Designing an antibody Fv against the DUF1904 domain-containing protein of Fictibacillus arsenicus

Target sequence: MPFIRFTGFNRETLEIFAPSLIEKIATIANIQKDTIKLELHKTEPLTQSPPSIEILIFPRDQQTFDSLSSLIYEILSKYGYTNVHIFFQLLSPLLYYKNGVSIDESIYFKKFNS

Starting antibody: VH: EVQLQESGAELMKPGASVKISCKATGYTSTDNYMEWIKQRPGHSLEWIGEINLQLGRTYYNEKVKGKVTFTADASSNTAYMQLSSLTSEDSAVYYCARDDDGDTYWGQGTTLTVSS VL: DIELTQSPATLSVTPGDSVSLSCRASQSRSSIFHWYQQKSHESPRLLIKYINIRSSGIPSRFSGSGSGTDFTLSINSVETEDFGVYFCQQHDAFQVTFGGGTKLDIK

The two are predicted to dock like this:
């Protein structure tokens, strides 16, 4: 499910580390790699802005977010991005639709309670 | 399945230089970094640094700056570590390690003995 | 400049005992924290990644926990193949630090 939106990044550099990032995010979030959507958002900043990463994800415990943030920072630092702001937008499975049908909350909680 | 094959044991004299190799096969990951770790007899593991096999970008532990040089051959997926001006303190087992699909894999270790 | 302090240095147990190995970081910097096992004359093996996630093929009797500066590896009902040295590791951007190790010995 996660959508990961990069703002203020160079495409060529992002493409180099994206596969490793996907593998490690999938591990920490306990999801399949092919459910992760990476997007490069082109913006016209009106003020000086740091690079940013917006992560749309279903609810997890705080340790998962701390681990995801630490991982992303480590990878980005090795590619020259040391001042990156990361933030999470929590989505409800009941308000997430595929082909007009919402995700069943009981299926979601069963997957992450096991 | 990832396999890391290191070069064979080395017996060297003080002041010499040595080059240790680590060849990666069977990996599915796009993680391009190879790690190097030192372990002296009876001591803990010590991180030496890392090299990106595709870009050649290197990062060293500050404690080993000037002692160690990393190189790589991307076409053969082989990393190299050169140690210079050898002393008895360089006698250790040297491991390469790499992440693949969320797990870390280690070479078998290269034993370096520096004796006068 | 993170230092990892492992305790105890040696832990003597009988197979079937449950044990906890401690690793304390000098600073709370990162949640990238792993545990490794090294048996005599072998390369280290990854046991627990990202504090509490078992690596592939690691038995469920191994578990990890902790936060901030205090981390624990737990082994429920030690088996004879579990004897060896256990190392903690923490990543902090360009630095990787290992603890001094805890030797798990047969009593």
């Amino acid at each position: 499910m996660p959508f990961i939106r990069f703002t203020g990044f160079n495409r060529e550099t992002l493409e180099i580390f994206a596969p490793s990032l996907i593998e490690k995010i999938a591990t920490i979030a306990n999801i399949q790699k092919d459910t992760i959507k990476l997007e490069l958002h082109k913006t016209e900043p009106l003020t000086q802005s740091p690079p940013s990463i917006e992560i749309l994800i279903f609810p997890r415990d705080q340790q998962t977010f701390d681990s995801l943030s630490s991982l992303i920072y480590e990878i980005l630092s090795k590619y020259g991005y040391t001042n990156v702001h990361i933030f999470f937008q929590l989505l409800s499975p009941l308000l997430y639709y595929k082909n007009g049908v919402s995700i069943d909350e009981s299926i979601y909680f069963k997957k992450f309670n096991s | 399945e990832v396999q890391l094959q290191e070069s064979g044991a080395e017996l060297m004299k003080p002041g010499a230089s040595v080059k240790i190799s680590c060849k990666a096969t069977g990996y599915t990951s796009t993680d391009n970094y190879m790690e190097w770790i030192k372990q002296r007899p009876g001591h803990s593991l010590e991180w030496i640094g890392e090299i990106n096999l595709q870009l050649g970008r290197t990062y060293y532990n500050e404690k080993v700056k000037g002692k160690v040089t990393f190189t790589a051959d991307a076409s053969s997926n082989t990393a190299y570590m050169q140690l210079s001006s050898l002393t008895s303190e360089d006698s250790a087992v040297y491991y390469c390690a790499r992440d693949d699909d969320g797990d870390t894999y280690w070479g078998q270790g290269t034993t370096l003995t520096v004796s006068s | 400049d993170i230092e990892l302090t492992q305790s105890p240095a040696t832990l003597s147990v009988t197979p079937g005992d449950s044990v906890s190995l401690s690793c304390r970081a000098s600073q709370s910097r990162s949640s990238i924290f792993h545990w490794y096992q090294q048996k005599s004359h072998e390369s280290p093996r990854l046991l627990i990644k990202y504090i509490n996630i078992r690596s592939s093929g690691i038995p469920s009797r191994f578990s990890g926990s902790g936060s901030g500066t205090d981390f624990t590896l737990s082994i429920n009902s030690v088996e004879t193949e579990d004897f060896g040295v256990y190392f903690c590791q923490q990543h902090d951007a360009f630095q990787v630090t290992f603890g001094g190790g805890t030797k798990l010995d047969i009593k």

The site is a helical surface of the target. Heavy-chain loops meet P19, S20, E23 and K24 on one stretch, and K78 and Y79 on another. Light-chain loops cover the target's T27 and I28 and the face running from Q63 to K78. Numbering is sequential along each chain, and residues without a chain label belong to the target.

All structures and effects here are computed rather than measured, with each outcome resting on a score for the predicted interface. Each trial is compared with the parent sequence, the best design up to that point.

Trial 1. Problem: Heavy-chain L55 grazes I16 and Y79, while light-chain Y50 rests against T27, I28 and L71. What does heavy-chain L55I + light-chain Y50Q do? Solution: It ranks far worse and is discarded. The antibody cannot be placed reliably, so its new contacts are unknown. Removing an aromatic ring from a largely nonpolar patch is the likelier cause, though neither change is tested alone.

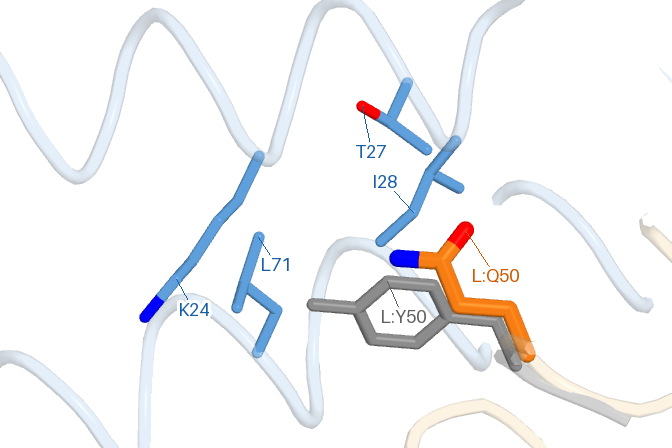
Light-chain Y50Q is overlaid on the parent pose near target K24, T27, I28 and L71, with the old side chain gray, the new one orange and target residues blue. Each close-up shows one of several predicted models, with close polar atoms joined by dashes; the text counts only contacts that most of the models share.

Trial 2. Problem: Light-chain I32 lies against S70, L71 and E74, and light-chain F94 against S77 and K78. How does light-chain I32T + F94Y fare? Solution: The predicted effect is strongly negative, with no dependable pose, and the parent sequence stays. Both changes add a hydroxyl, which may be costly to bury.

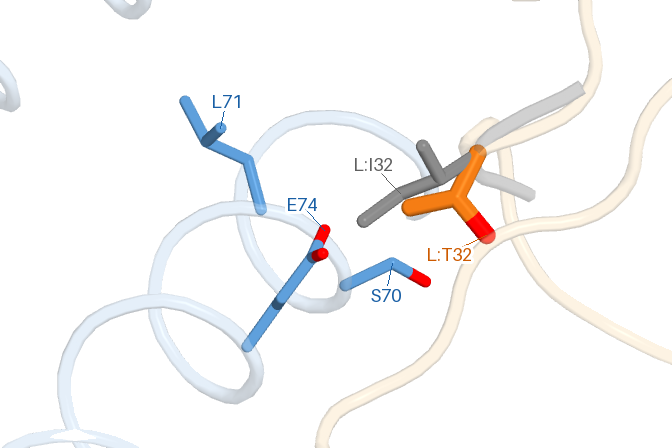
Light-chain I32T is overlaid on the parent pose beside target S70, L71 and E74.

Trial 3. Problem: Heavy-chain R57 hydrogen-bonds to the K78 backbone, and light-chain A93 just reaches Y73, E74 and K78. What follows from heavy-chain R57I + light-chain A93P? Solution: The modelled interaction gets stronger, and both changes are carried forward. The isoleucine only brushes K78, but the proline sits against Y73, E74 and S77, plausibly filling space that alanine leaves open. Hydrogen bonds also appear from heavy-chain Y33 to the K78 backbone and from the heavy-chain G102 backbone to E23.

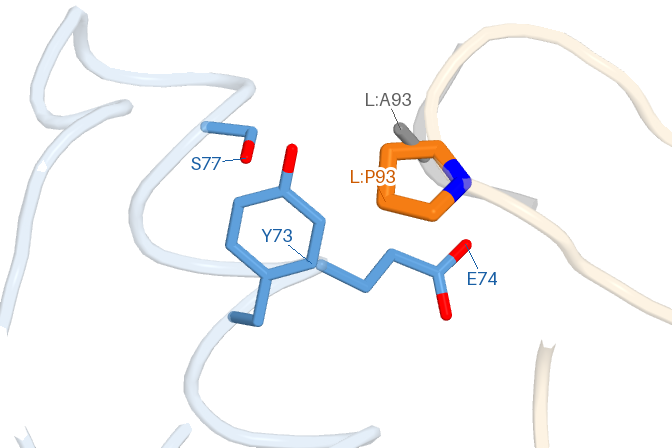
Light-chain A93P is shown with target Y73, E74 and S77.

Trial 4. Problem: Heavy-chain Y33 contacts K78 and Y79 and bonds to the K78 backbone, light-chain S30 grazes S70, and light-chain F94 touches S77. How does heavy-chain Y33F + light-chain S30D + light-chain F94S compare? Solution: It is inferior by the score and is dropped. The pose shifts, the phenylalanine keeps the packing without the bond, the aspartate stays peripheral, and the serine loses S77. Either lost contact could contribute.

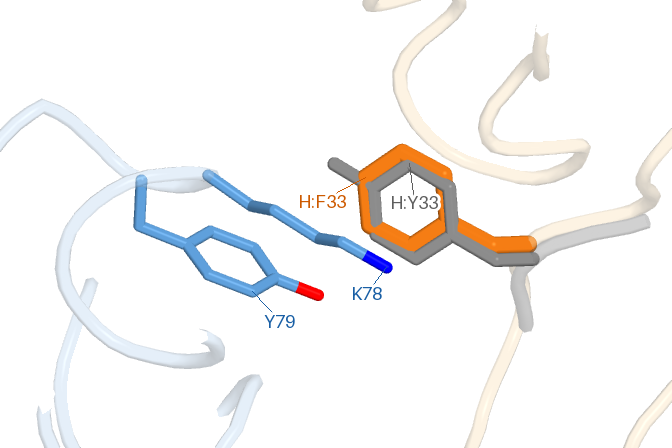
Heavy-chain Y33F appears beside target K78 and Y79.

Trial 5. Problem: Heavy-chain S29 has no lasting contact in this parent sequence, and light-chain S30 only skims S70. What is the effect of heavy-chain S29N + light-chain S30E? Solution: The pair is predicted to impair binding greatly and is rejected. No reliable pose emerges, and the old contacts do not explain why. Repulsion between the new glutamate and nearby D66 is one possibility.

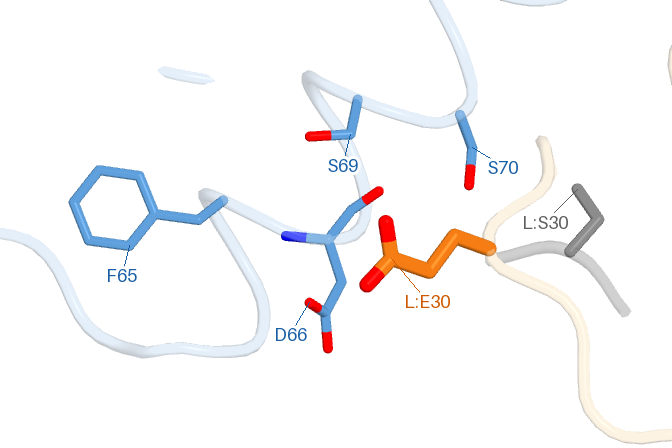
Light-chain S30E is overlaid on the parent pose near target F65, D66, S69 and S70.

Trial 6. Problem: Heavy-chain T30 brushes P19 and S20. Heavy-chain D101 forms a salt bridge with K33 and bonds through its backbone to the like-charged E23. What does heavy-chain T30S + D101N do? Solution: The rank is about the same, so the parent sequence stays. The serine contacts P19 and bonds to E23 through its backbone, while the asparagine keeps only faint contacts. Relief of repulsion may offset the lost salt bridge.

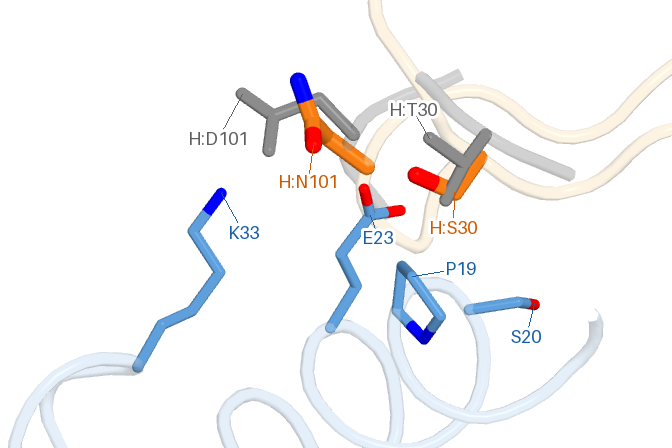
Heavy-chain T30S + D101N is shown with target P19, S20, E23 and K33.

Trial 7. Problem: Heavy-chain Y59 lies along K78 and hydrogen-bonds to its backbone, while heavy-chain D100 just reaches E23. How does heavy-chain Y59T + D100H fare? Solution: The modelled interaction gets weaker, and neither change is kept. The histidine remains marginal, and the threonine, probably too short, loses K78. Heavy-chain Y33 also loses its bond to that residue.

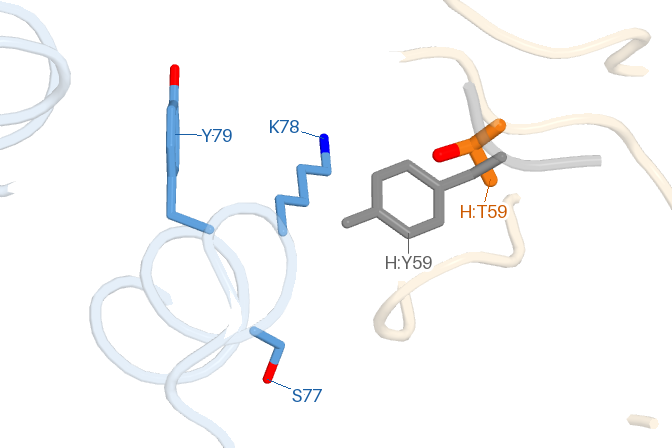
Heavy-chain Y59T appears with target S77, K78 and Y79.

Trial 8. Problem: Heavy-chain Y59 holds K78 by packing and a hydrogen bond, and the heavy-chain G102 backbone bonds to E23. What follows from heavy-chain Y59W + G102T? Solution: The variant ranks worse and is set aside. Tryptophan still touches K78 but makes no bond, and threonine has no stable contact. Heavy-chain Y33 loses its K78 bond and Y79 packing, suggesting that the larger ring disturbs its neighbour.

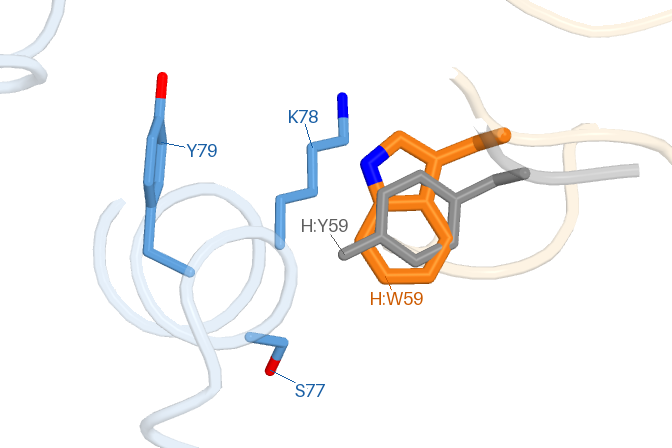
Heavy-chain Y59W is drawn beside target S77, K78 and Y79.

Trial 9. Problem: Salt bridges join heavy-chain D31 to K24 and heavy-chain E50 to K78, which heavy-chain Y59 also holds. How does heavy-chain D31Q + E50S + Y59R compare? Solution: It is far inferior by the score and is discarded. There is no trustworthy pose, but removing two acids and adding an arginine probably spoils the charge match with the target's lysines.

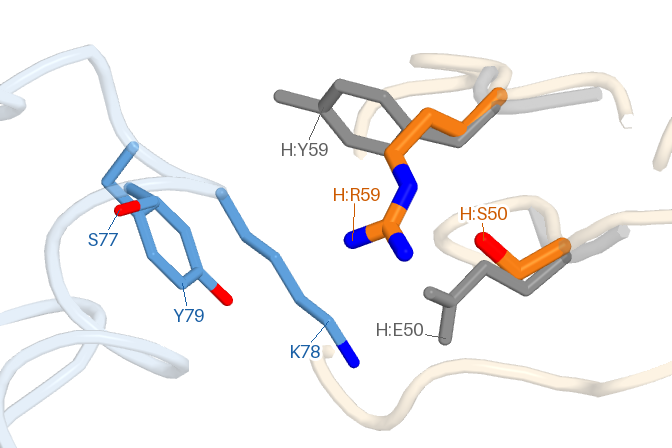
Heavy-chain Y59R + E50S is overlaid on the parent pose near target S77, K78 and Y79.

Trial 10. Problem: Heavy-chain N52 hydrogen-bonds to Y79, and light-chain I32 now touches S70 and E74. What does heavy-chain N52E + light-chain I32L do? Solution: The pair is predicted to improve binding and enters the parent sequence. Glutamate keeps the bond and adds packing against Y79, while leucine adds L71 to the existing contacts. Heavy-chain I57 also reaches Y79, and heavy-chain D31 bonds to S20. A closer fit at Y79 and L71 seems to outweigh losses elsewhere, including the light-chain S31 bond to S70.

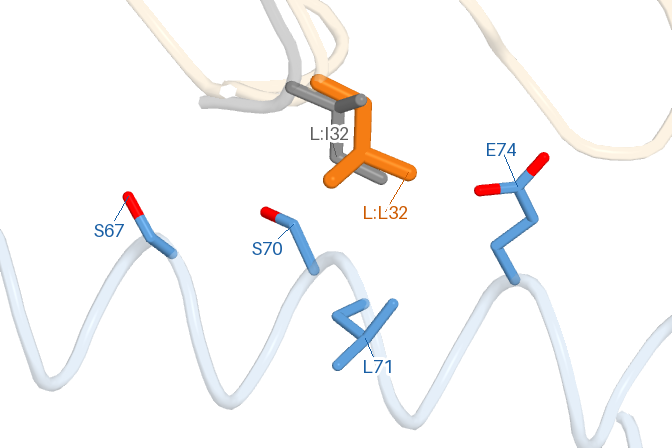
Light-chain I32L is shown with target S67, S70, L71 and E74.

Trial 11. Problem: Heavy-chain D31 bonds to S20 and pairs with K24, heavy-chain I57 rests on Y79, and the heavy-chain G102 backbone bonds to E23. How does heavy-chain D31E + I57K + G102L fare? Solution: The predicted effect is negative, and the parent sequence stands. Glutamate preserves both interactions, but lysine gives up Y79 and leucine loses the E23 bond. Lost packing and a positive charge near K78 are plausible causes.

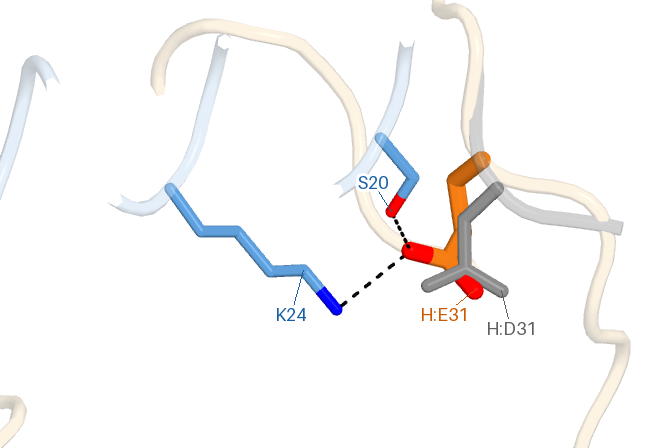
Heavy-chain D31E appears beside target S20 and K24.

Trial 12. Problem: Heavy-chain D31 engages S20 and K24, and light-chain S31 sits against S67. What is the effect of heavy-chain D31N + light-chain S31V? Solution: This design ranks worse and is dropped. Valine keeps the S67 contact, whereas asparagine merely grazes S20. The missing salt bridge to K24 is the likeliest explanation.

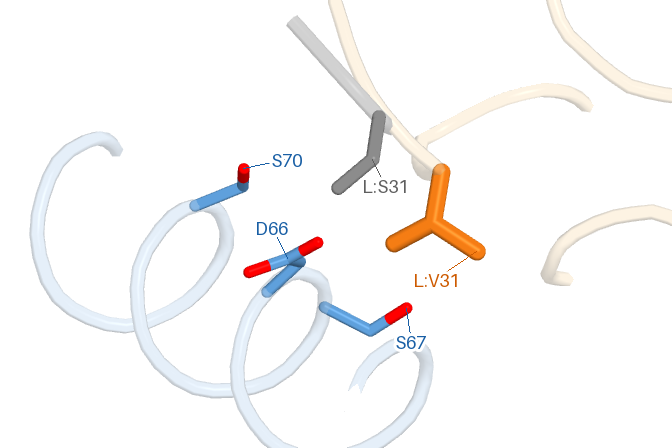
Light-chain S31V is drawn with target D66, S67 and S70.

Trial 13. Problem: Heavy-chain T30 touches P19, and light-chain S31 touches S67. What follows from heavy-chain T30D + light-chain S31L? Solution: The modelled interaction gets weaker, so neither is kept. Aspartate makes a backbone-to-backbone bond with S20 and presses against E23, while leucine covers D66 and S67. Bringing two acids together may be costly, as may the loss of hydrogen bonds from heavy-chain D31 and heavy-chain Y33.

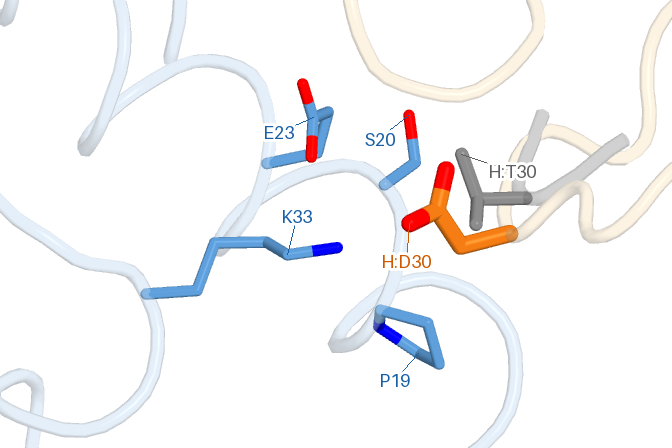
Heavy-chain T30D is shown near target P19, S20, E23 and K33.

Trial 14. Problem: Heavy-chain Y33 and heavy-chain Y59 both flank K78 and bond to its backbone, and the former also touches Y79. How does heavy-chain Y33D + Y59H compare? Solution: It is about level by the score, and the parent sequence stays. Aspartate forms a salt bridge with K78, and histidine keeps a ring against it. The new charge pair may compensate for the lost bonds.

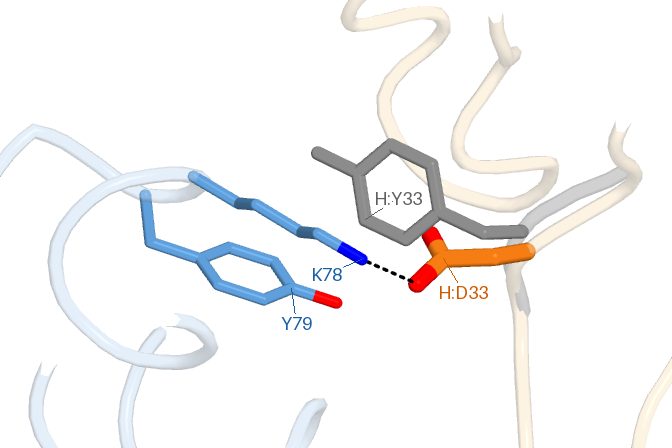
Heavy-chain Y33D appears with target K78 and Y79.

Trial 15. Problem: K78 has a salt bridge with heavy-chain E50, plus packing and a hydrogen bond from heavy-chain Y59. What does heavy-chain E50Q + Y59V do? Solution: It ranks far worse and is rejected. Glutamine still touches and hydrogen-bonds to K78, but valine makes no lasting contact. Taking away both the countercharge and the ring probably leaves this lysine poorly held.

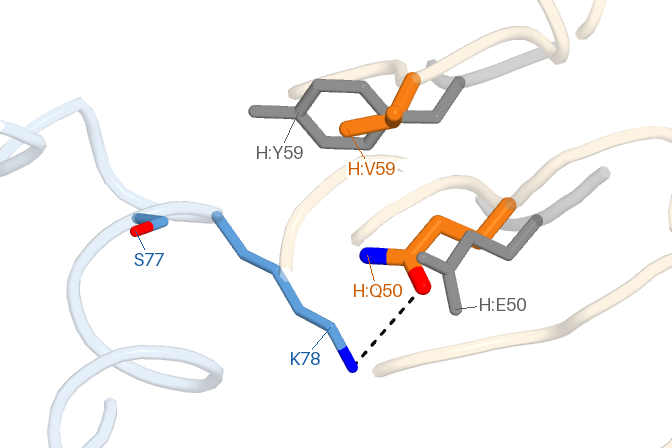
Heavy-chain E50Q + Y59V is drawn beside target S77 and K78.

Trial 16. Problem: Heavy-chain Y33 contacts K78 and Y79 and bonds to the K78 backbone, heavy-chain L55 lies against I16 and Y79, and heavy-chain G102 bonds to E23. How does heavy-chain Y33W + L55V + G102T fare? Solution: It is superior by the score, and all three changes are carried forward. Tryptophan covers K78 and Y79 and now hydrogen-bonds to Y79, while valine only skims I16 and threonine has no stable contact. Heavy-chain T30 gains packing against S20 and E23. The indole is a plausible source of the gain, but no variant isolates it.

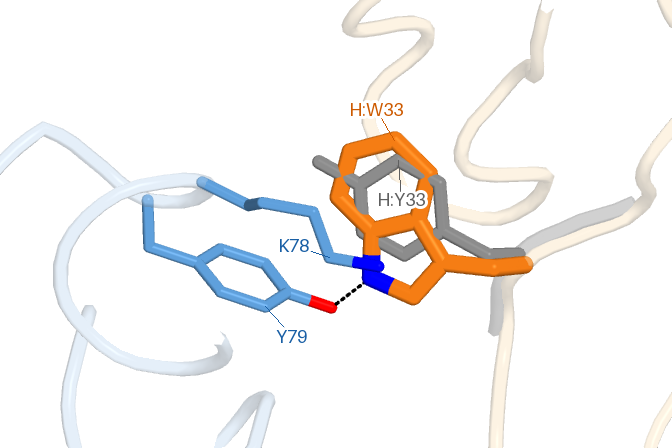
Heavy-chain Y33W is shown with target K78 and Y79.

Trial 17. Problem: Heavy-chain D101 now lies against the like-charged E23, and light-chain D92 brushes E74. What follows from heavy-chain D101N + light-chain D92F? Solution: The predicted effect is roughly neutral, and neither change is adopted. Asparagine keeps the E23 contact, and phenylalanine only just reaches Y73 and E74. Repulsion at these positions appears to matter little.

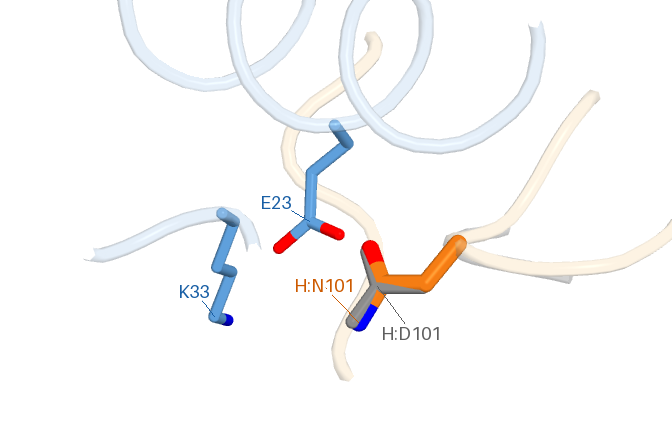
Heavy-chain D101N appears near target E23 and K33.

The best design comes from trial 16 and ranks far better than the start, with a confidently predicted interface. It carries heavy-chain Y33W + N52E + L55V + R57I + G102T and light-chain I32L + A93P.

Final antibody: VH: EVQLQESGAELMKPGASVKISCKATGYTSTDNWMEWIKQRPGHSLEWIGEIELQVGITYYNEKVKGKVTFTADASSNTAYMQLSSLTSEDSAVYYCARDDDTDTYWGQGTTLTVSS VL: DIELTQSPATLSVTPGDSVSLSCRASQSRSSLFHWYQQKSHESPRLLIKYINIRSSGIPSRFSGSGSGTDFTLSINSVETEDFGVYFCQQHDPFQVTFGGGTKLDIK

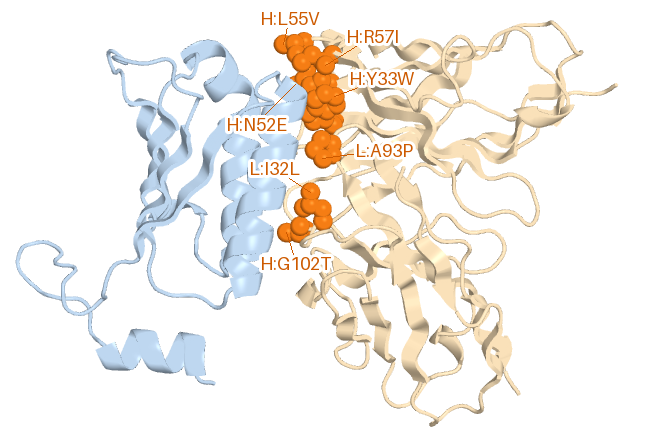
The whole final complex is shown with the target pale blue, the antibody pale orange and side chains that differ from the start as orange spheres.

The predictions favor a binder that surrounds target K78 and Y79. That means an acid at heavy-chain position 50, a ring such as tyrosine at heavy-chain 59, and tryptophan, glutamate and isoleucine at heavy-chain positions 33, 52 and 57. Acids at heavy-chain positions 31 and 99 pair with target K24. Light-chain L32 and light-chain P93 supply nonpolar packing along the target's S70 to S77 face, supported by light-chain H91 at E74 and by aromatic rings at light-chain positions 50 and 94.

The predictions disfavor neutralizing heavy-chain positions 31 or 50, shortening heavy-chain 59, making light-chain positions 32, 50 or 94 more polar, enlarging light-chain 31, or placing an acid at position 30 of either chain. Heavy-chain 101 appears to tolerate asparagine. Because every trial combines changes, these preferences for single positions remain inferences.